# Reading a Nanobody Interface, Swap by Swap

The target is the HalOD1 output domain-containing protein from Haloarculaceae, a family of salt-loving archaea; the sequence may be one domain of it.

Target sequence: MEHPKTLATSAEFVESVSPLEFDTESESFRATYHSGHDSTSLAVIAVVATALDREPQNLTPLQSVIEVDALDILMGSSTGPSNCDRISFAYHGFELTVTNEGVIKATSSRE

The binder is a nanobody, a single antibody domain that usually grips its target through three loops, CDR1, CDR2 and CDR3.

Starting binder sequence: EVQLVESGGGVVQPGGSLRLSCAASGSISSSNYTAWYRQAPGKQRELVALIDDFGGTKSADSVKGRFTISRVNAKDTVYLQMNSLRPEDTALYYCYMFESTPDGNFHYWGQGTLVTVSS

Modelled complex:
């Protein structure tokens, strides 16, 4: 078992988002992206849309659950020393964690 | 449940400094971040600076090198040190706090404190 679920759909509208990998033990999806090249907000949308097998426009608007400009600045490429490590938030039944190294993890928060 | 109270706004000459404070009433124990936003007359509200749970900070390009956000964790107080103020920094400044818990996301806004930079 190499990859539990890998869909390229999310990577197509956000250039740097990696294929989505699923870890059955933690019940979480994981992908990477280039935060200096791509918007963190769009990368999150791509990950969640892929994990749910939904079109991005059919998701709850991300701006309704988190200030997207804060997310993009917090996780975006730093022009100086970066002290921001990660942010977590609830979205579409996942606990999303985004790191300053361009990792997005979506863990199911159900049950 | 949480209320944010800003203070420290006022009138200052160009090149001057101000320090804004944001005090939280209530308990925040989950992962969160705190930010300062501002809104000038006729403009959309914009992010100025933010600080995360681990003390990491970022600022908008328009204020980089001039504004510094900081926090005293024991007091639940966040500061915005504003140096080298310019007339274009004139705005209503809002404190914002984001909290994510197992019960959901929570957003807290202060009422704002006015900063006027004029000669």
């Amino acid at each position: 078992m190499e990859h539990p679920k890998t869909l390229a759909t999310s990577a197509e509208f956000v250039e740097s988002v990696s294929p989505l990998e699923f870890d059955t033990e933690s019940e979480s999806f994981r992908a990477t992206y280039h935060s200096g090249h791509d918007s963190t907000s769009l990368a999150v949308i791509a990950v969640v849309a892929t994990a749910l097998d939904r079109e991005p426009q059919n998701l709850t608007p991300l701006q309704s659950v988190i200030e997207v400009d804060a997310l993009d600045i917090l996780m975006g490429s730093s022009t100086g020393p970066s002290n921001c490590d990660r942010i977590s938030f609830a979205y579409h039944g996942f606990e999303l964690t985004v790191t300053n190294e361009g990792v997005i993890k979506a863990t199911s928060s159900r049950e | 449940e949480v209320q944010l109270v800003e203070s420290g706004g006022g009138v200052v000459q160009p090149g001057g400094s101000l320090r804004l404070s944001c005090a939280a009433s209530g308990s925040i124990s989950s992962s969160n971040y705190t930010a300062w936003y501002r809104q000038a007359p006729g403009k959309q509200r914009e992010l100025v600076a933010l600080i995360d749970d681990f003390g990491g900070t970022k600022s908008a390009d328009s204020v980089k090198g001039r504004f510094t956000i900081s926090r005293v964790n024991a007091k639940d107080t966040v500061y915005l040190q504003m140096n080298s103020l310019r007339p274009e920094d004139t705005a209503l400044y809002y404190c914002y706090m984001f909290e994510s818990t197992p019960d959901g996301n929570f957003h807290y806004w202060g009422q704002g404190t006015l900063v006027t930079v004029s000669s």

Residues are numbered sequentially along each chain as shown, not by an antibody numbering scheme.

## The site

The target's surface here mixes greasy and polar features. Val65, Ala70, Ile73 and Leu74 lie in helices, Ile87, Phe89 and Ala90 in strands, and Ile66 in a loop. Around them are the acidic residues Glu67 and Asp69, and a loop containing Gly76, Asn83 and Cys84.

In the starting model, the binder's Tyr33 (CDR1) packs against the target's Ala70, Leu74 and Ile87. From CDR2, Leu50 covers Ala70 and Leu74, while Asp52 and Lys58 reach Cys84. From CDR3, Tyr96 meets Glu67, Phe98 sits on Ile66 and Phe89, and Ser100, Asn105 and His107 hydrogen-bond to the target's backbone. Two framework residues, Tyr37 and Leu47, also contribute.

Structures and outcomes alike are computed: a prediction model's view of the interface, not a laboratory measurement, decides whether a swap counts as a gain or a loss.

## Round 1: aspartate in place of Gly56

This CDR2 swap makes predicted binding weaker, so the starting design remains the best design so far. Gly56 only grazes the target's Asn83 and Cys84. With Asp56, the model no longer places this part of the interface confidently. A likely reason is that aspartate brings bulk and a negative charge to a spot where glycine had neither.

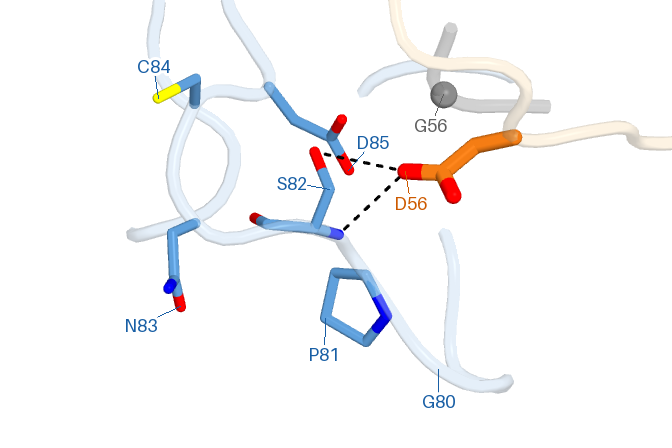
Close-up of aspartate (orange) in place of Gly56 (gray), with the target's Gly80, Pro81, Ser82, Asn83, Cys84 and Asp85 in blue. Throughout, dashed lines are the polar contacts of just the one model drawn; the text counts only contacts that most of the models share.

## Round 2: asparagine in place of Thr57, leucine in place of Lys58, isoleucine in place of Ser100

Computed binding drops sharply with these three together, and none is kept. Thr57 has only light contact with the target's Asn83 and Cys84. Lys58 does more, hydrogen-bonding to the backbone of Gly76 and packing on Cys84. In CDR3, Ser100 packs on Phe89 and hydrogen-bonds to the backbone of Ala90. Leucine and isoleucine cannot make side-chain hydrogen bonds, which may explain part of the loss, but the trio was tried only as a group, so the blame cannot be divided.

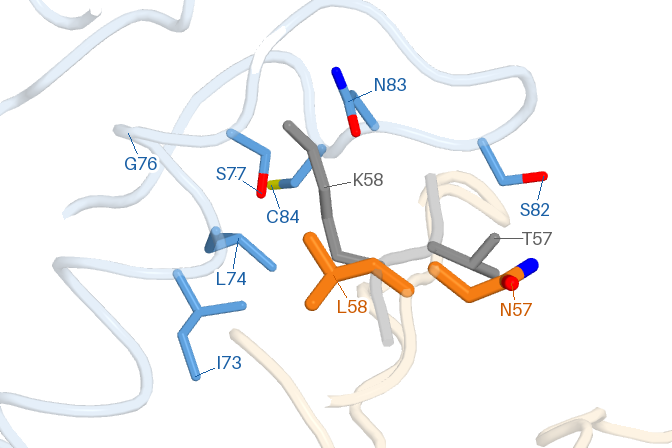
Close-up of leucine in place of Lys58 and asparagine in place of Thr57, with the target's Ile73, Leu74, Gly76, Ser77, Ser82, Asn83 and Cys84.

## Round 3: phenylalanine in place of Tyr33

The predicted effect is positive, and Phe33 joins the best design so far. The two side chains differ by a single hydroxyl group, and both pack on the target's Ala70, Leu74 and Ile87. The contacts therefore don't show where the gain comes from. One plausible inference is that these greasy neighbors offer little to the tyrosine's polar hydroxyl, so a purely hydrophobic ring suits them better.

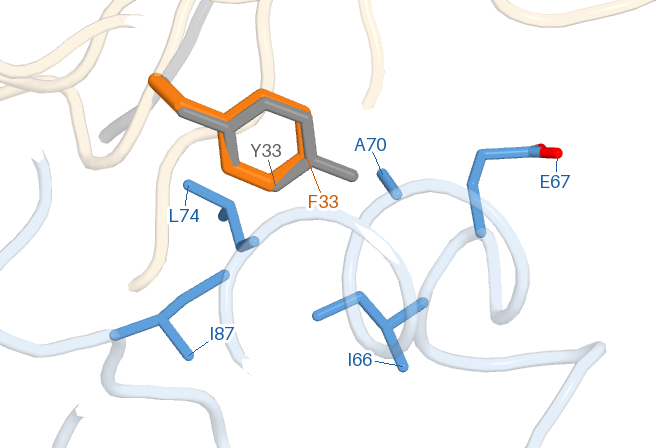
Close-up of phenylalanine in place of Tyr33, with the target's Ile66, Glu67, Ala70, Leu74 and Ile87.

## Round 4: isoleucine in place of Phe33

Here comes a large predicted loss, and Phe33 stays. Isoleucine is also hydrophobic, yet the model finds no placement it trusts for the new side chain against Ala70, Leu74 and Ile87. Greasiness alone is evidently not enough in the model. Isoleucine is smaller than phenylalanine and has no aromatic ring, so it probably fills the space less well.

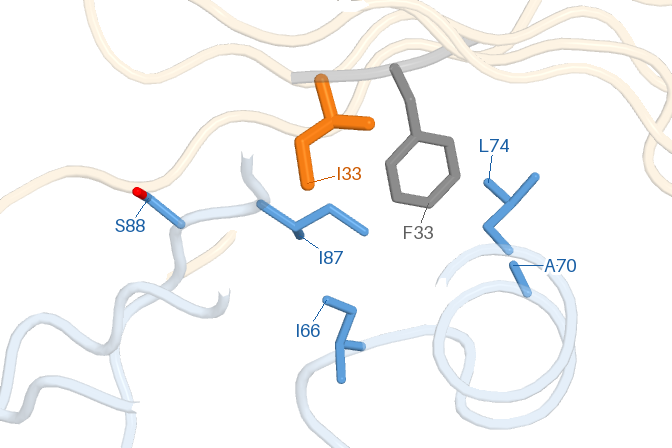
Close-up of isoleucine in place of Phe33, with the target's Ile66, Ala70, Leu74, Ile87 and Ser88.

## Round 5: arginine in place of Asn105

Predicted binding is far weaker with this CDR3 swap, which is dropped. Asn105 is a compact polar residue that hydrogen-bonds to the backbone of the target's Val65 and Ala90 and also packs on Ala90. Arginine can form hydrogen bonds too, but it is much longer and positively charged. That extra size and charge probably don't fit where asparagine sat, and the model reaches no dependable arrangement.

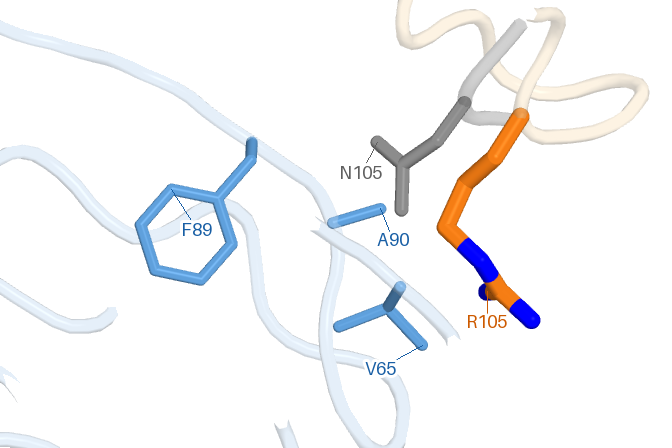
Close-up of arginine in place of Asn105, with the target's Val65, Phe89 and Ala90.

## Round 6: alanine in place of Gly55

Computed binding is essentially unchanged, and the glycine is kept. Gly55, in CDR2, has only a faint contact with the target's Asn83, and Ala55 has no lasting one. A small side chain at a position that contributes so little would be expected to matter little.

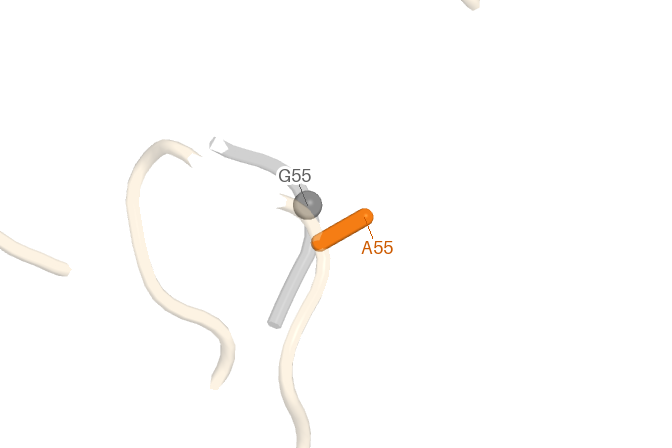
Close-up of alanine in place of Gly55, where no target residue is close enough to be drawn.

## Round 7: tyrosine in place of Phe54, lysine in place of Tyr96, methionine in place of His107

With all three swaps, the model predicts a severe loss, and the best design so far is unchanged. Phe54 has no steady target contact beforehand. Tyr96 packs on the target's Glu67, and His107 lies lightly against Ser64, Val65 and Ile66. Lysine's positive charge might have been expected to suit the acidic Glu67, yet no reliable pose emerges. Because the swaps came together, the result condemns none of them individually.

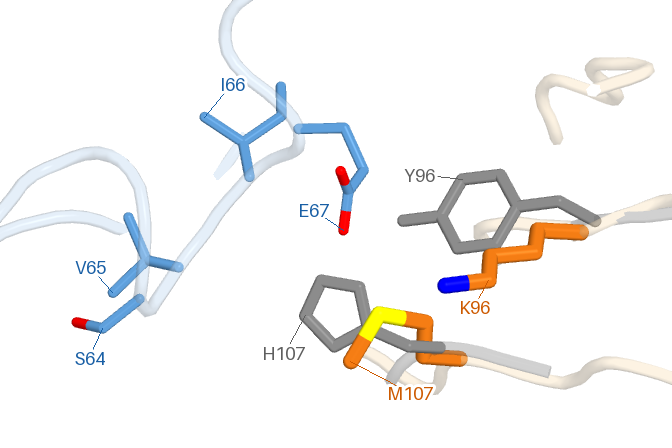
Close-up of methionine in place of His107 and lysine in place of Tyr96, the variant laid onto the earlier design's pose, with the target's Ser64, Val65, Ile66 and Glu67.

## Round 8: proline in place of Phe98

This swap carries a heavy predicted penalty, so Phe98 stays. The phenylalanine reaches from CDR3 to pack on the target's Ile66 and Phe89. Proline is smaller, lacks an aromatic ring and stiffens the chain. Losing the large ring is probably costly on this greasy patch, though a change in the loop's shape could also play a part.

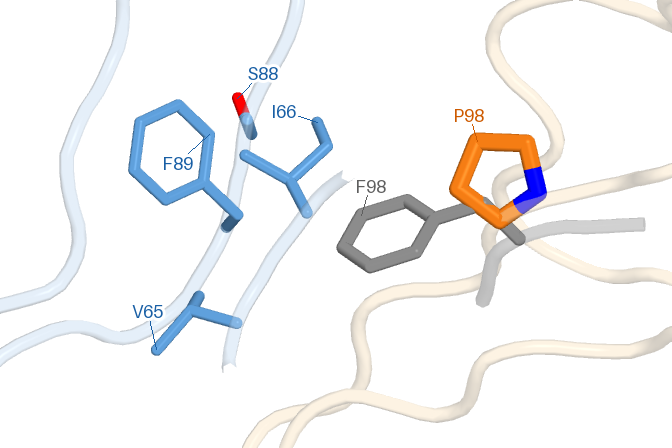
Close-up of proline in place of Phe98, with the target's Val65, Ile66, Ser88 and Phe89.

## Round 9: glutamine in place of His107

Computed binding goes up, and Gln107 is carried forward. His107 was making only light contact with the target's Ser64, Val65 and Ile66. Gln107 hydrogen-bonds to the backbone of Ser64 and Val65 and packs on Val65 and Ile66. Its flexible, polar side chain seems well matched to exposed backbone.

Other contacts shift as well. Lys58 and Tyr96 gain hydrogen bonds to the backbone of Ile73 and Glu67, and Trp109 now packs on Glu67, while Asn105 gives up its hydrogen bond to Val65.

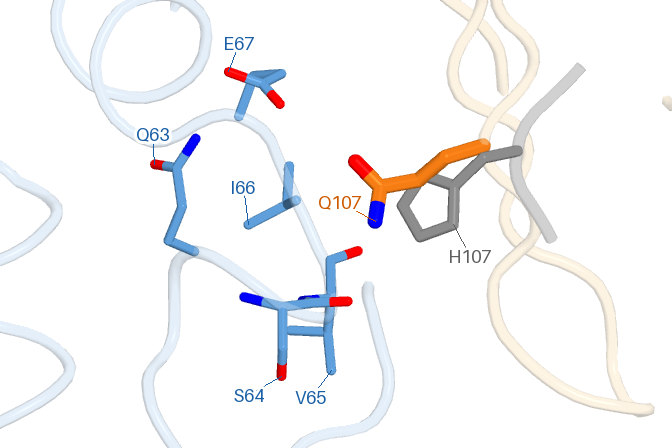
Close-up of glutamine in place of His107, with the target's Gln63, Ser64, Val65, Ile66 and Glu67.

## Round 10: lysine in place of Phe98

The predicted effect is strongly negative, and Phe98 is retained. In the current model it packs on the target's Ile66, Ile87 and Phe89, all hydrophobic. Lysine has length but ends in a positive charge, which is likely to be unwelcome among such neighbors. The model cannot settle on a pose for it.

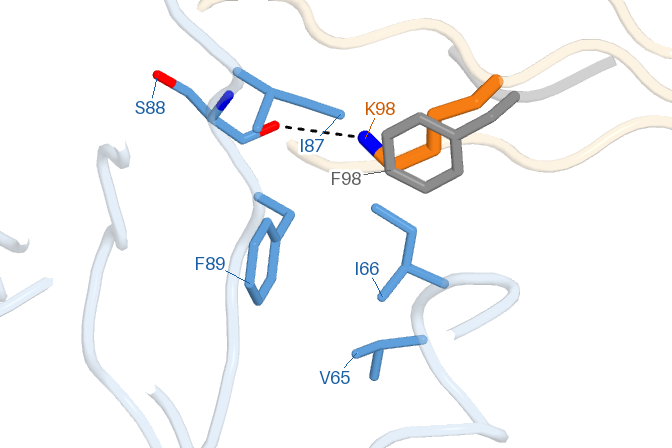
Close-up of lysine in place of Phe98, with the target's Val65, Ile66, Ile87, Ser88 and Phe89.

## Round 11: phenylalanine in place of Ser100

This round brings a predicted gain, and Phe100 enters the best design so far. By this stage Ser100 hydrogen-bonds to the backbone of the target's Ser88. Phe100 gives up that bond but packs on Ser88, Phe89, Ala90 and Glu95. The broad contact of a large aromatic ring appears to outweigh one small polar interaction, even though Asn105 loses its packing on Phe89.

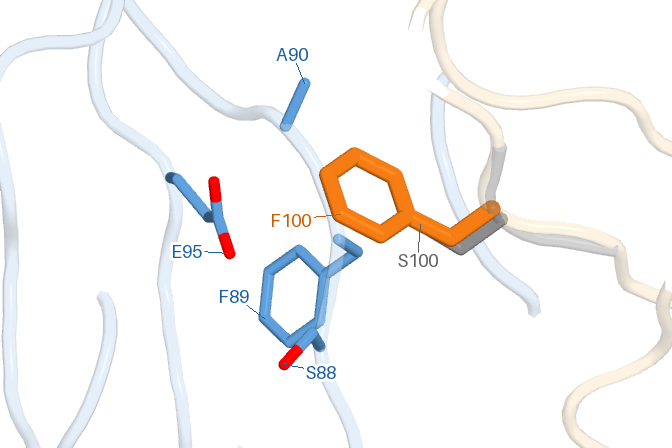
Close-up of phenylalanine in place of Ser100, with the target's Ser88, Phe89, Ala90 and Glu95.

## Round 12: threonine in place of Asp52, serine in place of Asp53, aspartate in place of Gly55

Taken together, these CDR2 swaps weaken predicted binding, and none is carried forward. Asp52 had packed on the target's Cys84 and hydrogen-bonded to its backbone; Thr52 packs on Ile73 and Leu74 instead. Ser53 gains a faint touch on Leu74, and Asp55 makes no steady contact.

Further away, Phe33 loses Ile66, and Tyr37 loses both its packing on Asp69 and its hydrogen bond to it. The lost polar contacts fit the weaker prediction, but the group cannot show which swap is responsible.

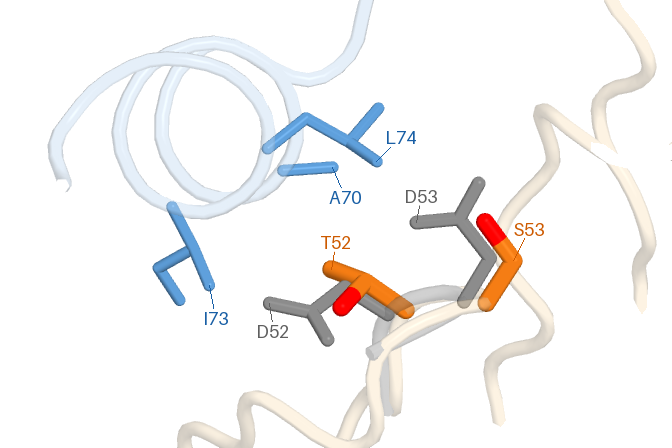
Close-up of threonine in place of Asp52 and serine in place of Asp53, the old binder laid onto the new pose, with the target's Ala70, Ile73 and Leu74.

## Round 13: methionine in place of Phe33

The prediction barely moves, and Phe33 is kept. Met33 still packs on the target's Ile66, Ala70 and Leu74 but loses Ile87. Unlike isoleucine, methionine is long and unbranched, which may let it cover most of the same greasy surface.

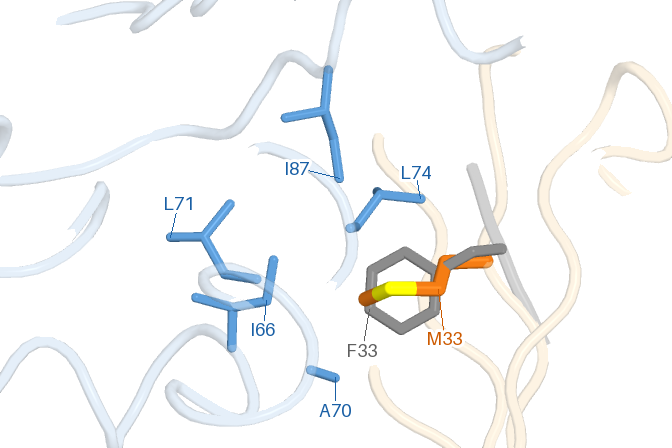
Close-up of methionine in place of Phe33, with the target's Ile66, Ala70, Leu71, Leu74 and Ile87.

## Round 14: aspartate in place of Asn32, isoleucine in place of Thr34, serine in place of Asp53

Predicted binding is stronger with this trio, and all three swaps are carried forward. Yet none of these positions, two in CDR1 and one in CDR2, has a steady target contact before or after. The contacts leave the gain unexplained. An indirect effect on the binder's own loops is possible, but nothing here demonstrates it or singles out one swap.

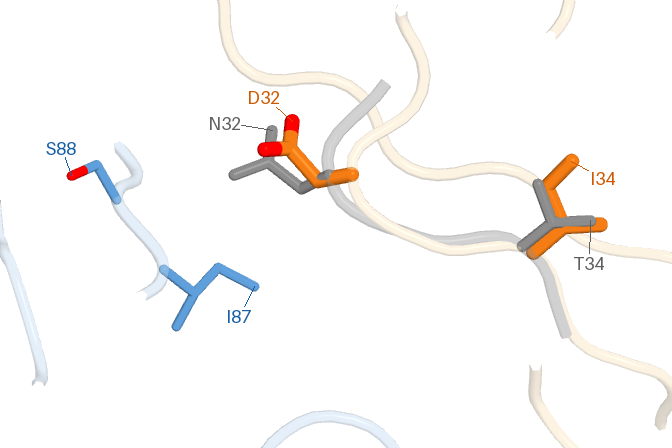
Close-up of aspartate in place of Asn32 and isoleucine in place of Thr34, with the target's Ile87 and Ser88.

## Round 15: leucine in place of Phe100

Computed binding goes down, so Phe100 remains. Leu100 still packs on the target's Ser88, Phe89 and Glu95 but loses Ala90. Leucine is hydrophobic but smaller and not aromatic, and the reduced coverage is a reasonable explanation.

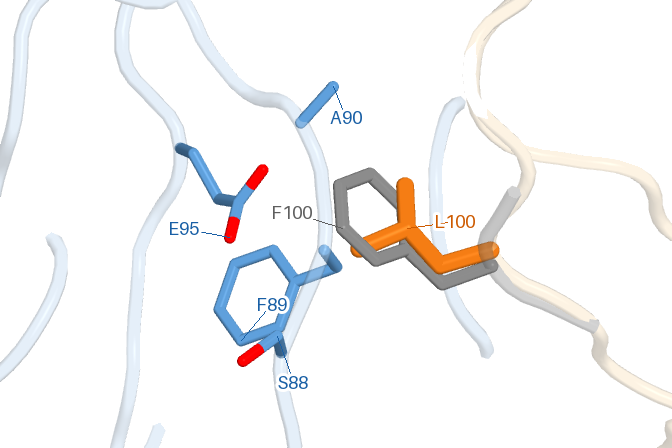
Close-up of leucine in place of Phe100, with the target's Ser88, Phe89, Ala90 and Glu95.

## Round 16: histidine in place of Tyr96

A large predicted loss follows, and Tyr96 stays. The tyrosine packs on the target's Glu67 and hydrogen-bonds to its backbone. His96 keeps the packing but hydrogen-bonds to the Glu67 side chain instead.

The whole pose shifts. Tyr37 gains a hydrogen bond to Glu67, and Phe98 newly packs on Glu67 and Ala70, but Phe33 loses Ile66, Ala70 and Ile87. That lost hydrophobic packing probably matters more than the new contacts.

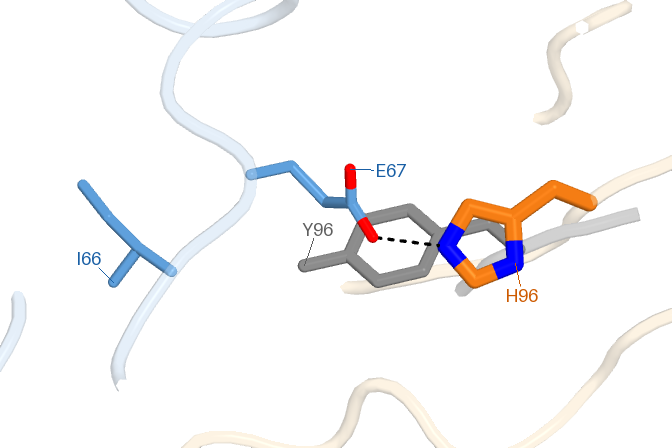
Close-up of histidine in place of Tyr96, with the target's Ile66 and Glu67.

## Round 17: tyrosine in place of Phe33

Restoring the original residue gives a predicted loss, and Phe33 is kept. Tyr33 packs on the target's Ala70, Leu74 and Ile87 but not on Ile66. Elsewhere, Tyr96 loses its hydrogen bond to the backbone of Glu67 and Gln107 its packing on Val65, while Lys58 gains contact with Thr79. As in round 3, the model prefers the ring without the hydroxyl in this greasy setting.

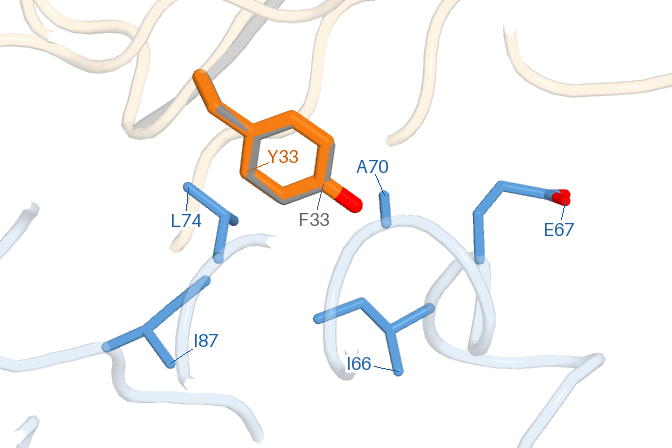
Close-up of tyrosine in place of Phe33, with the target's Ile66, Glu67, Ala70, Leu74 and Ile87.

## The final design

The overall best is the design that emerged from round 14. It differs from the start by Asp32, Phe33, Ile34, Ser53, Phe100 and Gln107, and its predicted binding is far stronger. The model is confident of the interface, but whether the protein really binds is unknown.

Final binder sequence: EVQLVESGGGVVQPGGSLRLSCAASGSISSSDFIAWYRQAPGKQRELVALIDSFGGTKSADSVKGRFTISRVNAKDTVYLQMNSLRPEDTALYYCYMFEFTPDGNFQYWGQGTLVTVSS

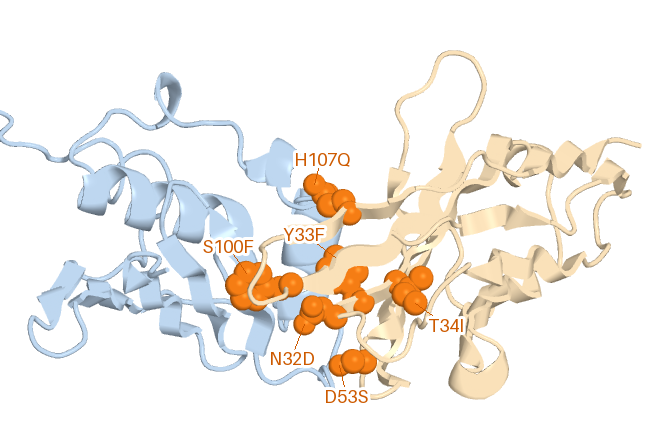
The whole final complex, with the target in pale blue, the binder in pale orange, and the side chains that differ from the start as orange spheres.

## What this target wants from a binder

The predictions favor large hydrophobic side chains over the target's greasy surface. At position 33, phenylalanine does best: methionine comes out about even, tyrosine worse and isoleucine much worse. Position 98 also calls for phenylalanine, since both proline and lysine are heavily penalized. At position 100, phenylalanine is preferred to serine and leucine; isoleucine was tried there only within a losing group.

Around this core, the predictions favor polar side chains that reach the target's backbone. Glutamine at 107 improves on histidine, while asparagine at 105 should not give way to arginine. Tyrosine at 96 pairs well with Glu67, and replacing it with histidine is costly.

CDR2 calls for more caution. Aspartate at 56 is unfavorable, whereas alanine at 55 makes little difference. Asp52 and Lys58 make useful-looking contacts, but each was changed only alongside other residues. Serine at 53 appeared in one losing group and one winning group, so its own effect is unresolved, as are those of Asp32 and Ile34. Tyr37, Leu47, Leu50 and Trp109 also touch the target in the final model, but were never varied.

The predictions therefore advise against putting charge or a poorly filling side chain into the greasy center, and against giving up backbone hydrogen bonds without substantial new packing in return.